Target, a YraN family protein from Gammaproteobacteria: MRTWRQRRGRAAENRALAAARERGLTCLARNFQCRQGELDLVLDDGDEVVIVEVRYRNRTDYGDPAATVNAAKRRRIIAAARLFLLAHPALGDRGVRFDVVAVGPGERLEWIEAAFDADNW
Starting binder, a 68-residue minibinder: RRKRVSFFELLAEFLENINEDGVEVYYVDVDDGGGDGDVTKPSKVTKEQIKENKKQYKKWKKAMAAAQ

The two are predicted to dock like this:
């Protein structure tokens, strides 16, 4: 049996995907993994490839959810994004952005568009 | 500041450093979104994908230079 944390993470991703569909986004990939890193959701809004990191928030924190994605995690996300795009040249006319979705108790969901960029140092 | 990038802006450094003979990369593809379990699928970025990206990248670079 998977841990409570693992089951909560899967449920959070499902809620984020449902919210994405309500926003008119289509899903290109889920749980994309490679040696260099991993992507929770890869979505398409017709103009941009939207790479979403899903975070579970288990209480009412006032902190910026994007700040919970540390530099090491950002580097892995960016590395995995590059491999995804390299495998998909048909998306060559798209922009790219990185979003964070924070999923909380009580149906709470916060979507932060363009939460970090690929060259933030 | 730059929160959005183009496809080739994100890939530029990567494409400048990849050998034209191709690079074998190893990655695990996609969850199918609720099918019969989590299947790990080893995969590669193919030589064809790299060549197509480099071709499109060269065109993109020329277009950006001409726009100056």
């Amino acid at each position: 049996m998977r841990t409570w944390r693992q089951r909560r993470g899967r449920a959070a991703e499902n809620r984020a995907l449902a919210a994405a569909r309500e926003r008119g986004l289509t899903c290109l990939a889920r749980n994309f993994q490679c040696r260099q890193g991993e992507l929770d959701l890869v979505l398409d809004d017709g103009d941009e490839v939207v790479i979403v990191e899903v975070r579970y928030r288990n209480r009412t924190d006032y902190g910026d959810p994007a700040a919970t994605v540390n530099a090491a995690k950002r580097r892995r996300i960016i590395a995995a994004a590059r491999l995804f795009l390299l495998a998909h040249p048909a998306l060559g006319d798209r922009g790219v952005r990185f979003d964070v979705v924070a999923v909380g108790p009580g149906e709470r969901l916060e979507w932060i568009e363009a939460a970090f960029d690929a060259d933030n140092w | 500041r730059r929160k959005r990038v183009s496809f080739f802006e994100l890939l530029a450094e990567f494409l400048e450093n990849i050998n034209e003979d191709g690079v074998e990369v190893y990655y695990v593809d996609v969850d199918d979104g609720g099918g019969d379990g989590d299947v790990t699928k080893p995969s590669k970025v193919t030589k064809e994908q790299i060549k197509e990206n480099k071709k499109q990248y060269k065109k993109w670079k020329k277009a950006m230079a001409a726009a100056q």

The site is a nonpolar ridge with charged edges. On the target, helix residues R82, L83, L85, L86 and A87 run into a loop holding H88, P89, L91, G92, D93 and R94. Strand residues F32, Q33 and C34 lie to one side, and E48, V96 and R97 to the other. The starting binder covers the ridge with two helices. From helix 1, F7, F8, L10, L11 and F14 supply nonpolar side chains; from helix 2, Q49, I50, E52 and N53 reach L86, A87 and P89. Loop residues fill in around them: R4 sits near E48, V25 on L83, Y27 on F32 and C34, and V45 on L86 and A87.

Every structure and every outcome below was computed by a prediction model, and none has been checked by experiment. Each mutation was tried on the parent, meaning the best-ranked design up to that point.

Step 1: N53Q

N53Q changed a helix 2 residue of the binder. The mutant ranked far lower than the parent, which stayed the starting design. In the parent, the N53 side chain hydrogen-bonded to the backbone of the target's L86 and packed against L86 and P89. For Q53 the model gave no placement it could trust. Glutamine carries the same amide on a longer side chain, so the likely problem is length rather than polarity.

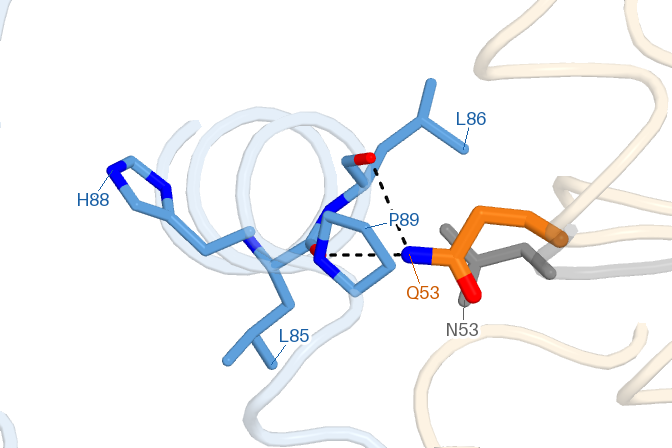
Close-up of N53Q, with the old side chain in gray, the new one in orange and target residues L85, L86, H88 and P89 in blue. Throughout, dashed lines are the polar contacts of just the one model drawn; the description keeps to bonds found in a majority of the models.

Step 2: Q49V

Q49V fell one helical turn before N53, also in helix 2. Predicted binding was reduced, and the parent was kept. Q49 had packed on the target's A87 and P89, with its side chain hydrogen-bonded to the A87 backbone. V49 was not placed with confidence. Valine is much shorter than glutamine, and it may simply have reached too little of this surface.

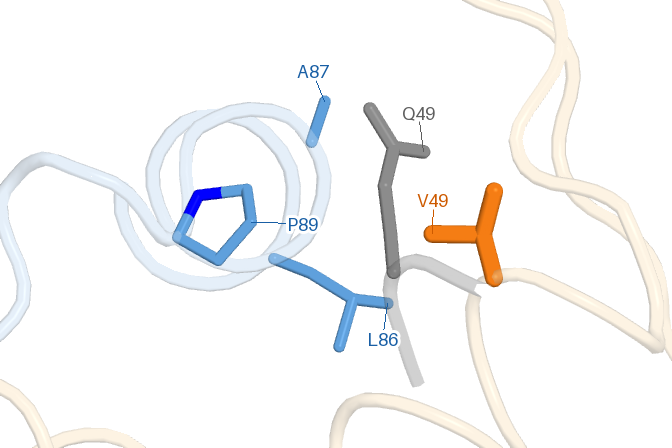
Close-up of Q49V, with target residues L86, A87 and P89.

Step 3: L10H

L10H replaced a leucine in helix 1. It was predicted to destabilize the complex, so the parent did not change. The L10 side chain had rested on the target's L85 and V96, while the residue's own backbone hydrogen-bonded to R82. No reliable position emerged for H10. Histidine is more polar than leucine, which probably suits a nonpolar patch less well.

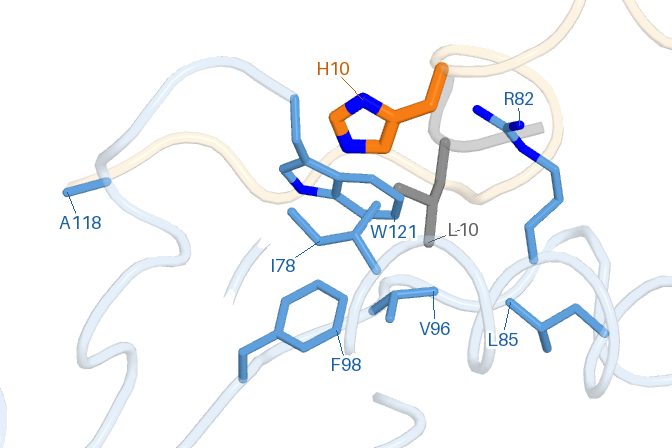
Close-up of L10H, with target residues I78, R82, L85, V96, F98, A118 and W121.

Step 4: V25Y

V25Y altered the loop that follows helix 1. The mutant ranked higher than the starting design and became the new parent. V25 had packed on the target's L83, whereas Y25 made only loose contact with Q33, C34 and L83. Its neighbors shifted more: E24 now lay against L83, and Y26 against F32 and A87, while Y27 lost F32. The new side chain's own contacts do not explain the gain; the rearranged loop around it may.

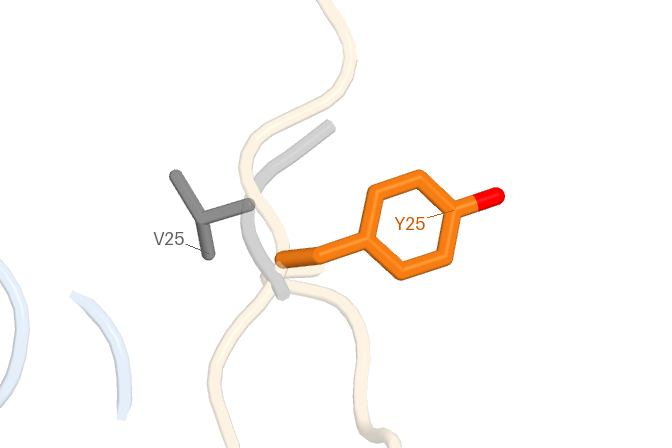
Close-up of V25Y, with the old binder laid onto the new pose and no target residue close enough to be drawn.

Step 5: Y25F with D38N

Two loop mutations came together here, Y25F and D38N. Predicted binding was essentially unchanged, and the parent was retained. F25 packed on the target's L83 and L86, more firmly than Y25 had. D38 had formed a salt bridge with the target's R10, and N38, being neutral, held no steady contact. Nearby, Y27 gained F32 and A87, and V28 gained a backbone-to-backbone hydrogen bond with Q33, but L10 lost V96, E24 lost L83 and Y26 lost F32. Gains and losses may have offset each other, though the separate effect of each mutation is unknown.

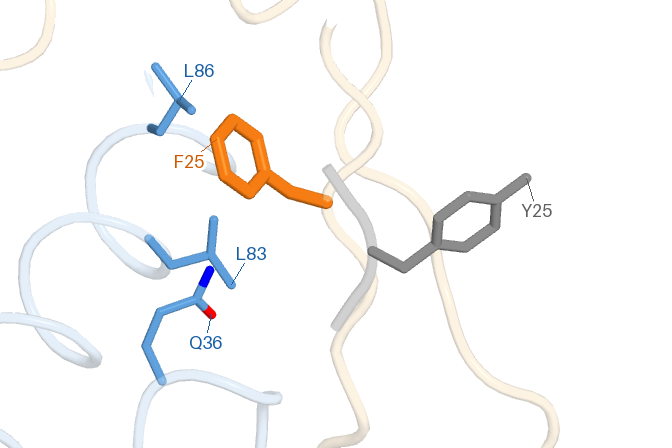
Close-up of Y25F, with the old binder laid onto the new pose and target residues Q36, L83 and L86.

Step 6: Q49L

Q49L returned to the helix 2 position facing A87 and P89. It ranked about level with the parent, which was not replaced. L49 still packed on the target's P89 but gave up both the packing on A87 and the side-chain hydrogen bond to its backbone. Contacts elsewhere thinned too: I50 lost L86, N53 lost P89, and Q56 lost a side-chain hydrogen bond to the P89 backbone. Leucine is longer than valine and fully nonpolar, which may be why it held its rank despite these losses.

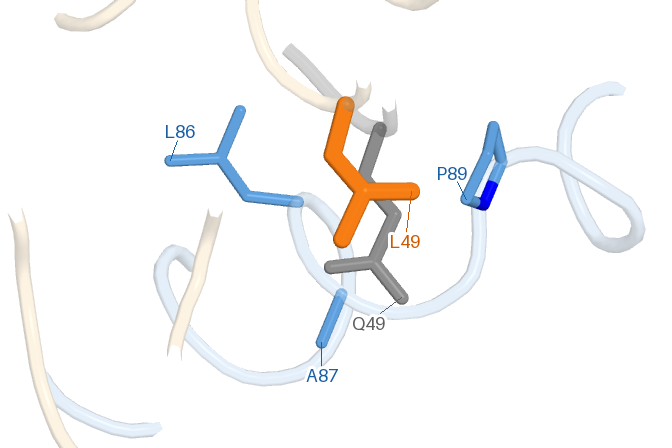
Close-up of Q49L, with target residues L86, A87 and P89.

Step 7: N53Q

N53Q was tried again, this time on the parent carrying Y25. Once more it ranked far lower, and the parent stood. N53 had kept its side-chain hydrogen bond to the L86 backbone and its packing on the target's L86 and P89; Q53 again had no dependable placement. The added length seems no better accommodated with the changed loop.

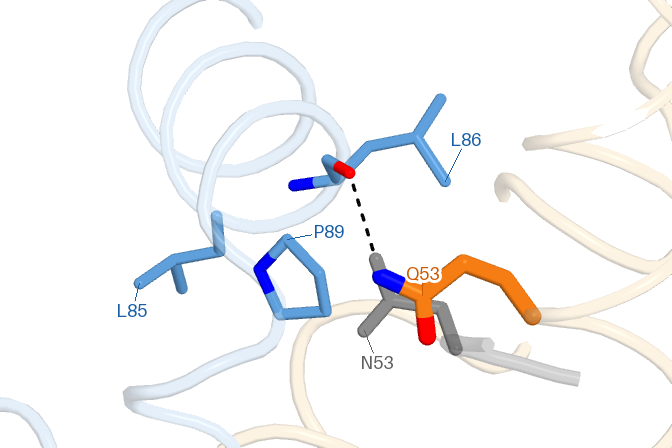
Close-up of N53Q on the later parent, with target residues L85, L86 and P89.

Step 8: F14L

F14L trimmed a large aromatic side chain near the end of helix 1. Predicted binding was improved, and the mutation was carried forward into a new parent. F14 had packed on the target's R82, L83 and L86. L14 kept R82 and L86 but let go of L83, while L10 picked up packing on R82. Leucine is smaller and still nonpolar, so it may fit this part of the ridge with less crowding.

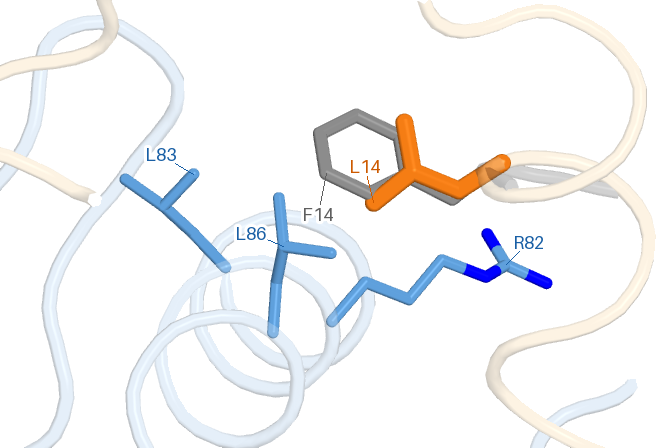
Close-up of F14L, with target residues R82, L83 and L86.

Step 9: Y27E

Y27E put an acid into the binder loop that runs beside the target's F32 and Q33. The mutant ranked lower than the parent, which was kept. Y27 had paired with Q33, backbone to backbone. That pairing disappeared, and E27 lay against F32 instead. V23 gained L83, and Y25 gained F32 and A87, but E24 lost its hydrogen bond to Q36 and its packing on L83, and Y26 lost F32. A charged side chain is probably a poor partner for an aromatic ring.

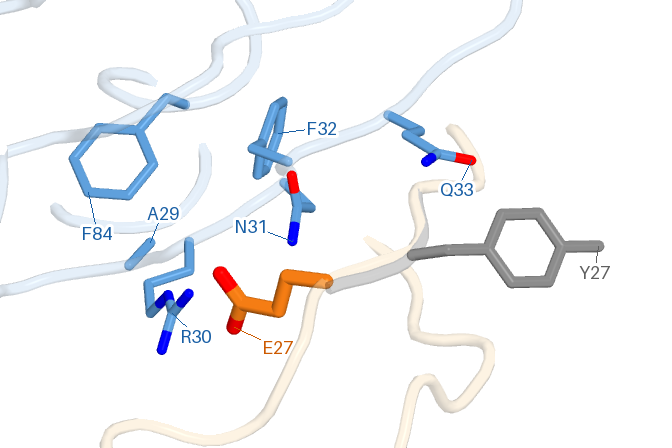
Close-up of Y27E, with target residues A29, R30, N31, F32, Q33 and F84.

Step 10: N53I

N53I placed a nonpolar, branched residue at the helix 2 position. It was predicted to destabilize the complex, and the parent remained in place. I53 packed on the same target residues as N53, L86 and P89. What vanished was the side-chain hydrogen bond to the L86 backbone, which isoleucine cannot make. That loss is the likeliest reason for the lower rank.

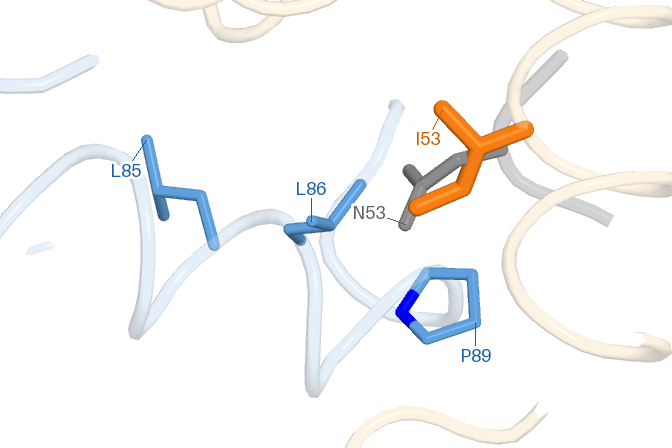
Close-up of N53I, with target residues L85, L86 and P89.

Step 11: V45L

V45L enlarged a loop residue just before helix 2. Predicted binding was reduced by a large margin, leaving the parent as it was. V45 had packed on the target's L83, L86 and A87, a wholly nonpolar setting. The model could not place L45 convincingly. Since leucine is just as nonpolar, its extra size is the likelier fault, which would suggest a tight space.

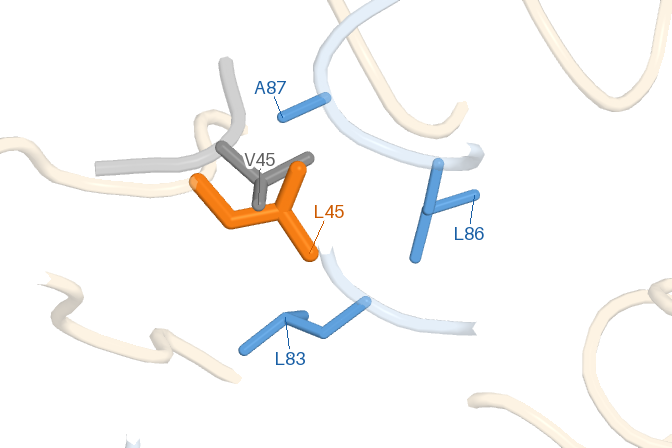
Close-up of V45L, with target residues L83, L86 and A87.

Step 12: D31E

D31E lengthened an acidic side chain in a binder loop. The two designs ranked about the same, and the parent was retained. D31 had been only loosely near the target's R30, and E31 had no lasting contact at all. With the charge preserved and so little contact to lose, a flat result is unsurprising.

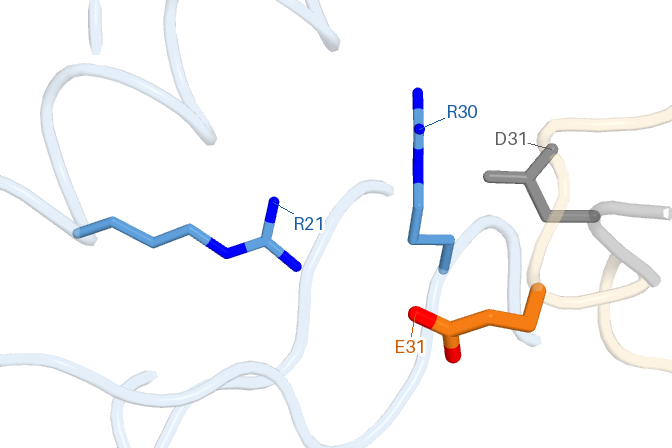
Close-up of D31E, with target residues R21 and R30.

Step 13: F7K with Y27E

F7K, at the start of helix 1, was combined with Y27E in the loop. The pair ranked lower than the parent, which stayed. F7 had packed on the target's L85, L91 and G92. K7 kept L85 and G92, lost L91, and added a side-chain hydrogen bond to the G92 backbone; the backbone pairing with R94 survived. E27 touched Q33 only loosely, without the earlier backbone pairing. F8 gained D93, while L10 lost R82 and L85. Y27E had already ranked lower alone on this same parent, so the share owed to F7K cannot be told.

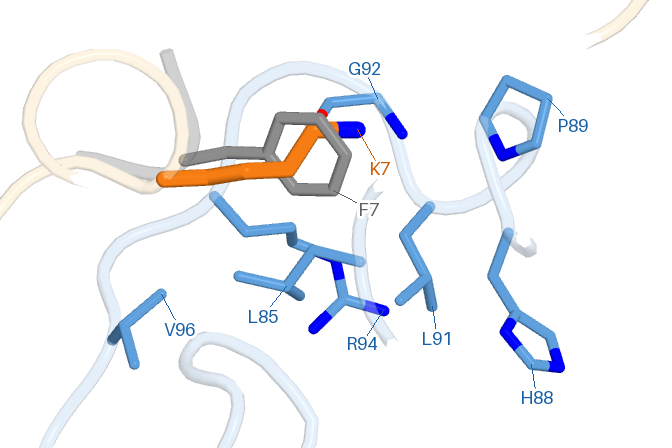
Close-up of F7K, with target residues L85, H88, P89, L91, G92, R94 and V96.

Step 14: L10Y

L10Y set a large aromatic residue in the middle of helix 1. Predicted binding was unchanged, and the parent was not replaced. L10 had packed on the target's R82, L85, V96 and F98; Y10 kept V96 and F98, added A118, and preserved the backbone hydrogen bond to R82. At the binder's start, R2 took over from R4 the salt bridge with E48, along with the nearness to the like-charged R97, and also packed on A114. Tyrosine's ring is largely nonpolar, which may be why it was tolerated here.

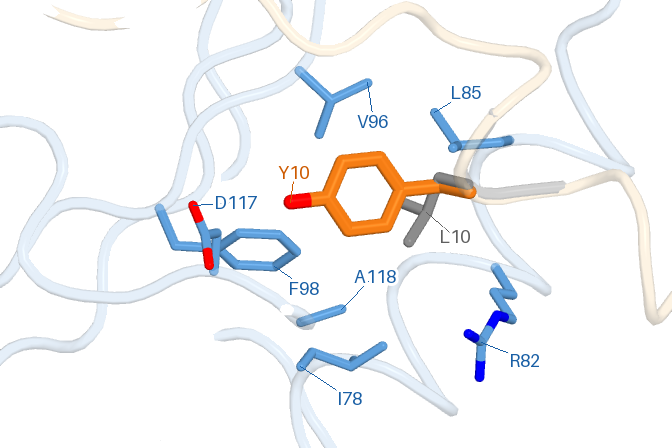
Close-up of L10Y, with target residues I78, R82, L85, V96, F98, D117 and A118.

Step 15: L10V with G37P

L10V, in helix 1, was paired with G37P, in a loop away from the target. The double mutant ranked higher and became the new parent. V10 packed on the target's L85, V96 and A118, giving up R82 and F98, and its backbone still hydrogen-bonded to R82. Neither G37 nor P37 had a steady target contact. R2 again replaced R4 at E48 and near R97, and packed on A114. The same exchange had appeared with L10Y without any gain, so it does not account for the improvement, and the credit cannot be divided between the two mutations.

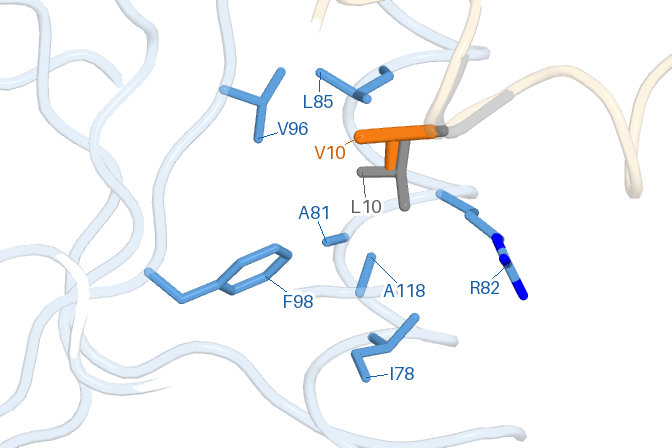
Close-up of L10V, with target residues I78, A81, R82, L85, V96, F98 and A118.

Step 16: R4N

R4N removed a positive charge from the loop ahead of helix 1. The mutant ranked lower, and the parent was kept. In this parent, the R4 side chain formed a salt bridge with the target's D47, hydrogen-bonded to the backbones of D47 and D93, and packed on G95. N4 managed only a loose approach to E48. Asparagine is shorter and neutral, so it could not replace the charge pairing with D47.

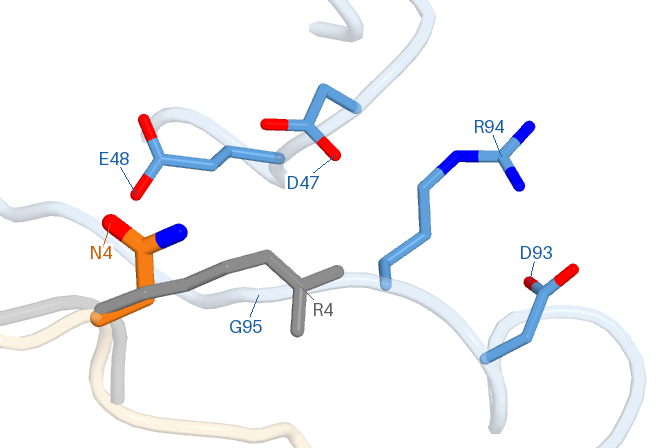
Close-up of R4N, with target residues D47, E48, D93, R94 and G95.

Step 17: R4E

R4E reversed the charge at the same position. It was predicted to destabilize the complex, and the parent did not change. E4 packed on the target's E48 and sat close to both D47 and E48, all three negatively charged. Farther off, V10 lost A118, E24 lost its hydrogen bond to Q36, and Q56 lost its side-chain hydrogen bond to the P89 backbone. Repulsion between like charges is the probable cause.

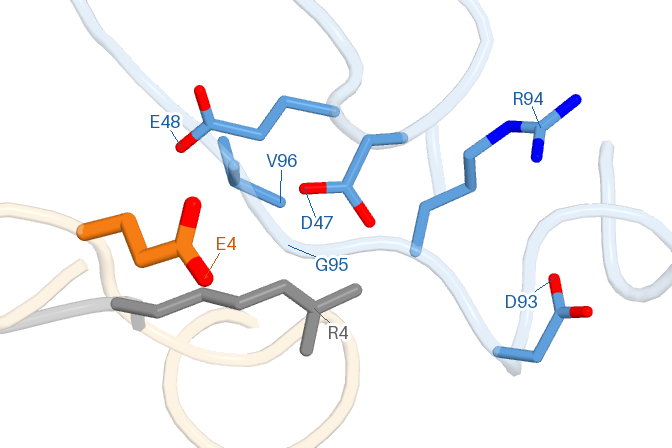
Close-up of R4E, with target residues D47, E48, D93, R94, G95 and V96.

Step 18: F8I with D31G

F8I, in helix 1, came together with D31G, in a loop. Predicted binding was reduced, and the parent stood. F8 had packed on the target's G92, and I8 found no steady partner. D31 had been loosely near R10; G31 was loosely near R30. V5 and V10 both gained W121, while V10 lost A118. Lost packing at G92 may have contributed, but the two mutations were not separated.

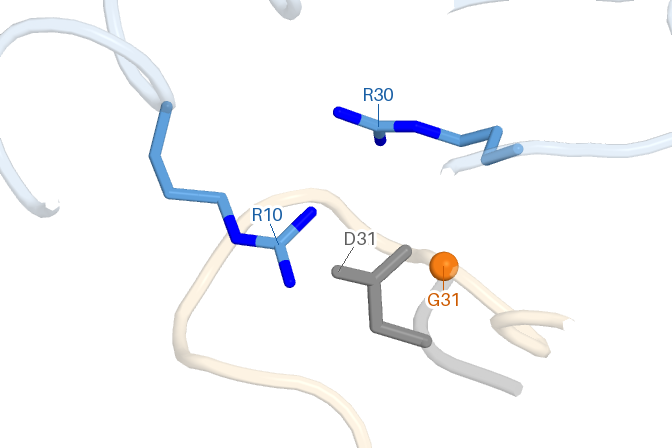
Close-up of D31G, with target residues R10 and R30.

Step 19: Q49R

Q49R introduced a long, positively charged side chain in helix 2. The mutant ranked lower than the parent, which was retained. R49 kept everything Q49 had done: packing on the target's A87 and P89, and a side-chain hydrogen bond to the A87 backbone. The contacts therefore do not explain the drop.

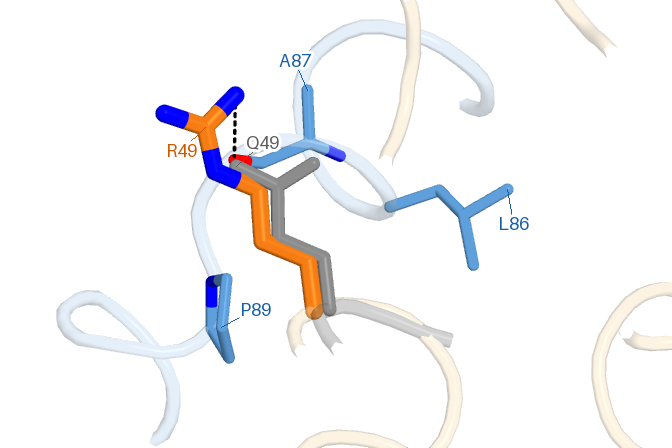
Close-up of Q49R, with target residues L86, A87 and P89.

The final design

The best design was the parent from step 15, which carries V25Y, F14L, L10V and G37P and ranked far higher than the starting binder: RRKRVSFFEVLAELLENINEDGVEYYYVDVDDGGGDPDVTKPSKVTKEQIKENKKQYKKWKKAMAAAQ

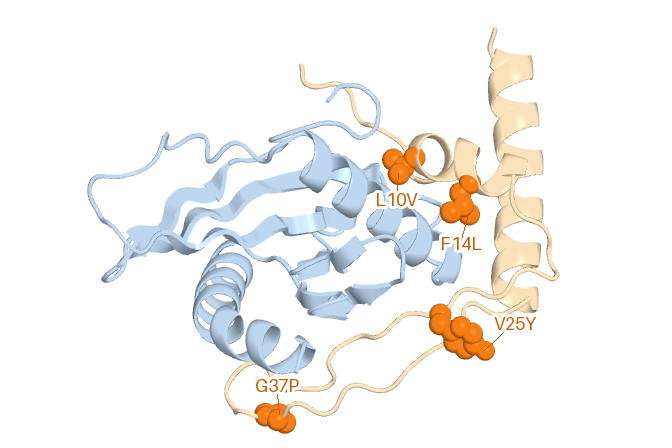
The whole final complex, with the target in pale blue, the binder in pale orange, and the side chains that differ from the start shown as orange spheres.

What this target wants

The predictions favor a binder that lays snug nonpolar side chains along the target's L83, L85, L86 and V96, and meets its polar edges with matched partners.

Helix 2 carries the most demanding position. At 53, asparagine was best: it joined packing on L86 and P89 to a side-chain hydrogen bond with the L86 backbone. Glutamine ranked far lower on two parents, and isoleucine, which packed but could not make that bond, also ranked lower. Position 49 was more forgiving. Glutamine and leucine were level, so its hydrogen bond to A87 does not look essential, but valine and arginine are best avoided.

Size mattered on the ridge. Position 45 favored valine, with leucine far worse, and position 14 favored leucine over phenylalanine. Position 10 wants a nonpolar or aromatic side chain: leucine and tyrosine were level, histidine was worse, and valine did well, though only alongside G37P.

In the loop facing F32, Q33 and L83, tyrosine at 25 improved on valine, and tyrosine at 27 should not give way to glutamate. Near D47 and E48, position 4 calls for arginine; a neutral or acidic replacement ranked lower.

Some questions stay open. F7K and F8I appeared only in pairs that ranked lower, so keeping phenylalanine at 7 and 8 is the cautious choice rather than a proven need. Position 31 accepted either acid, while glycine there was never tested alone. All of this describes predicted behavior, and only experiment can show whether any of these designs binds.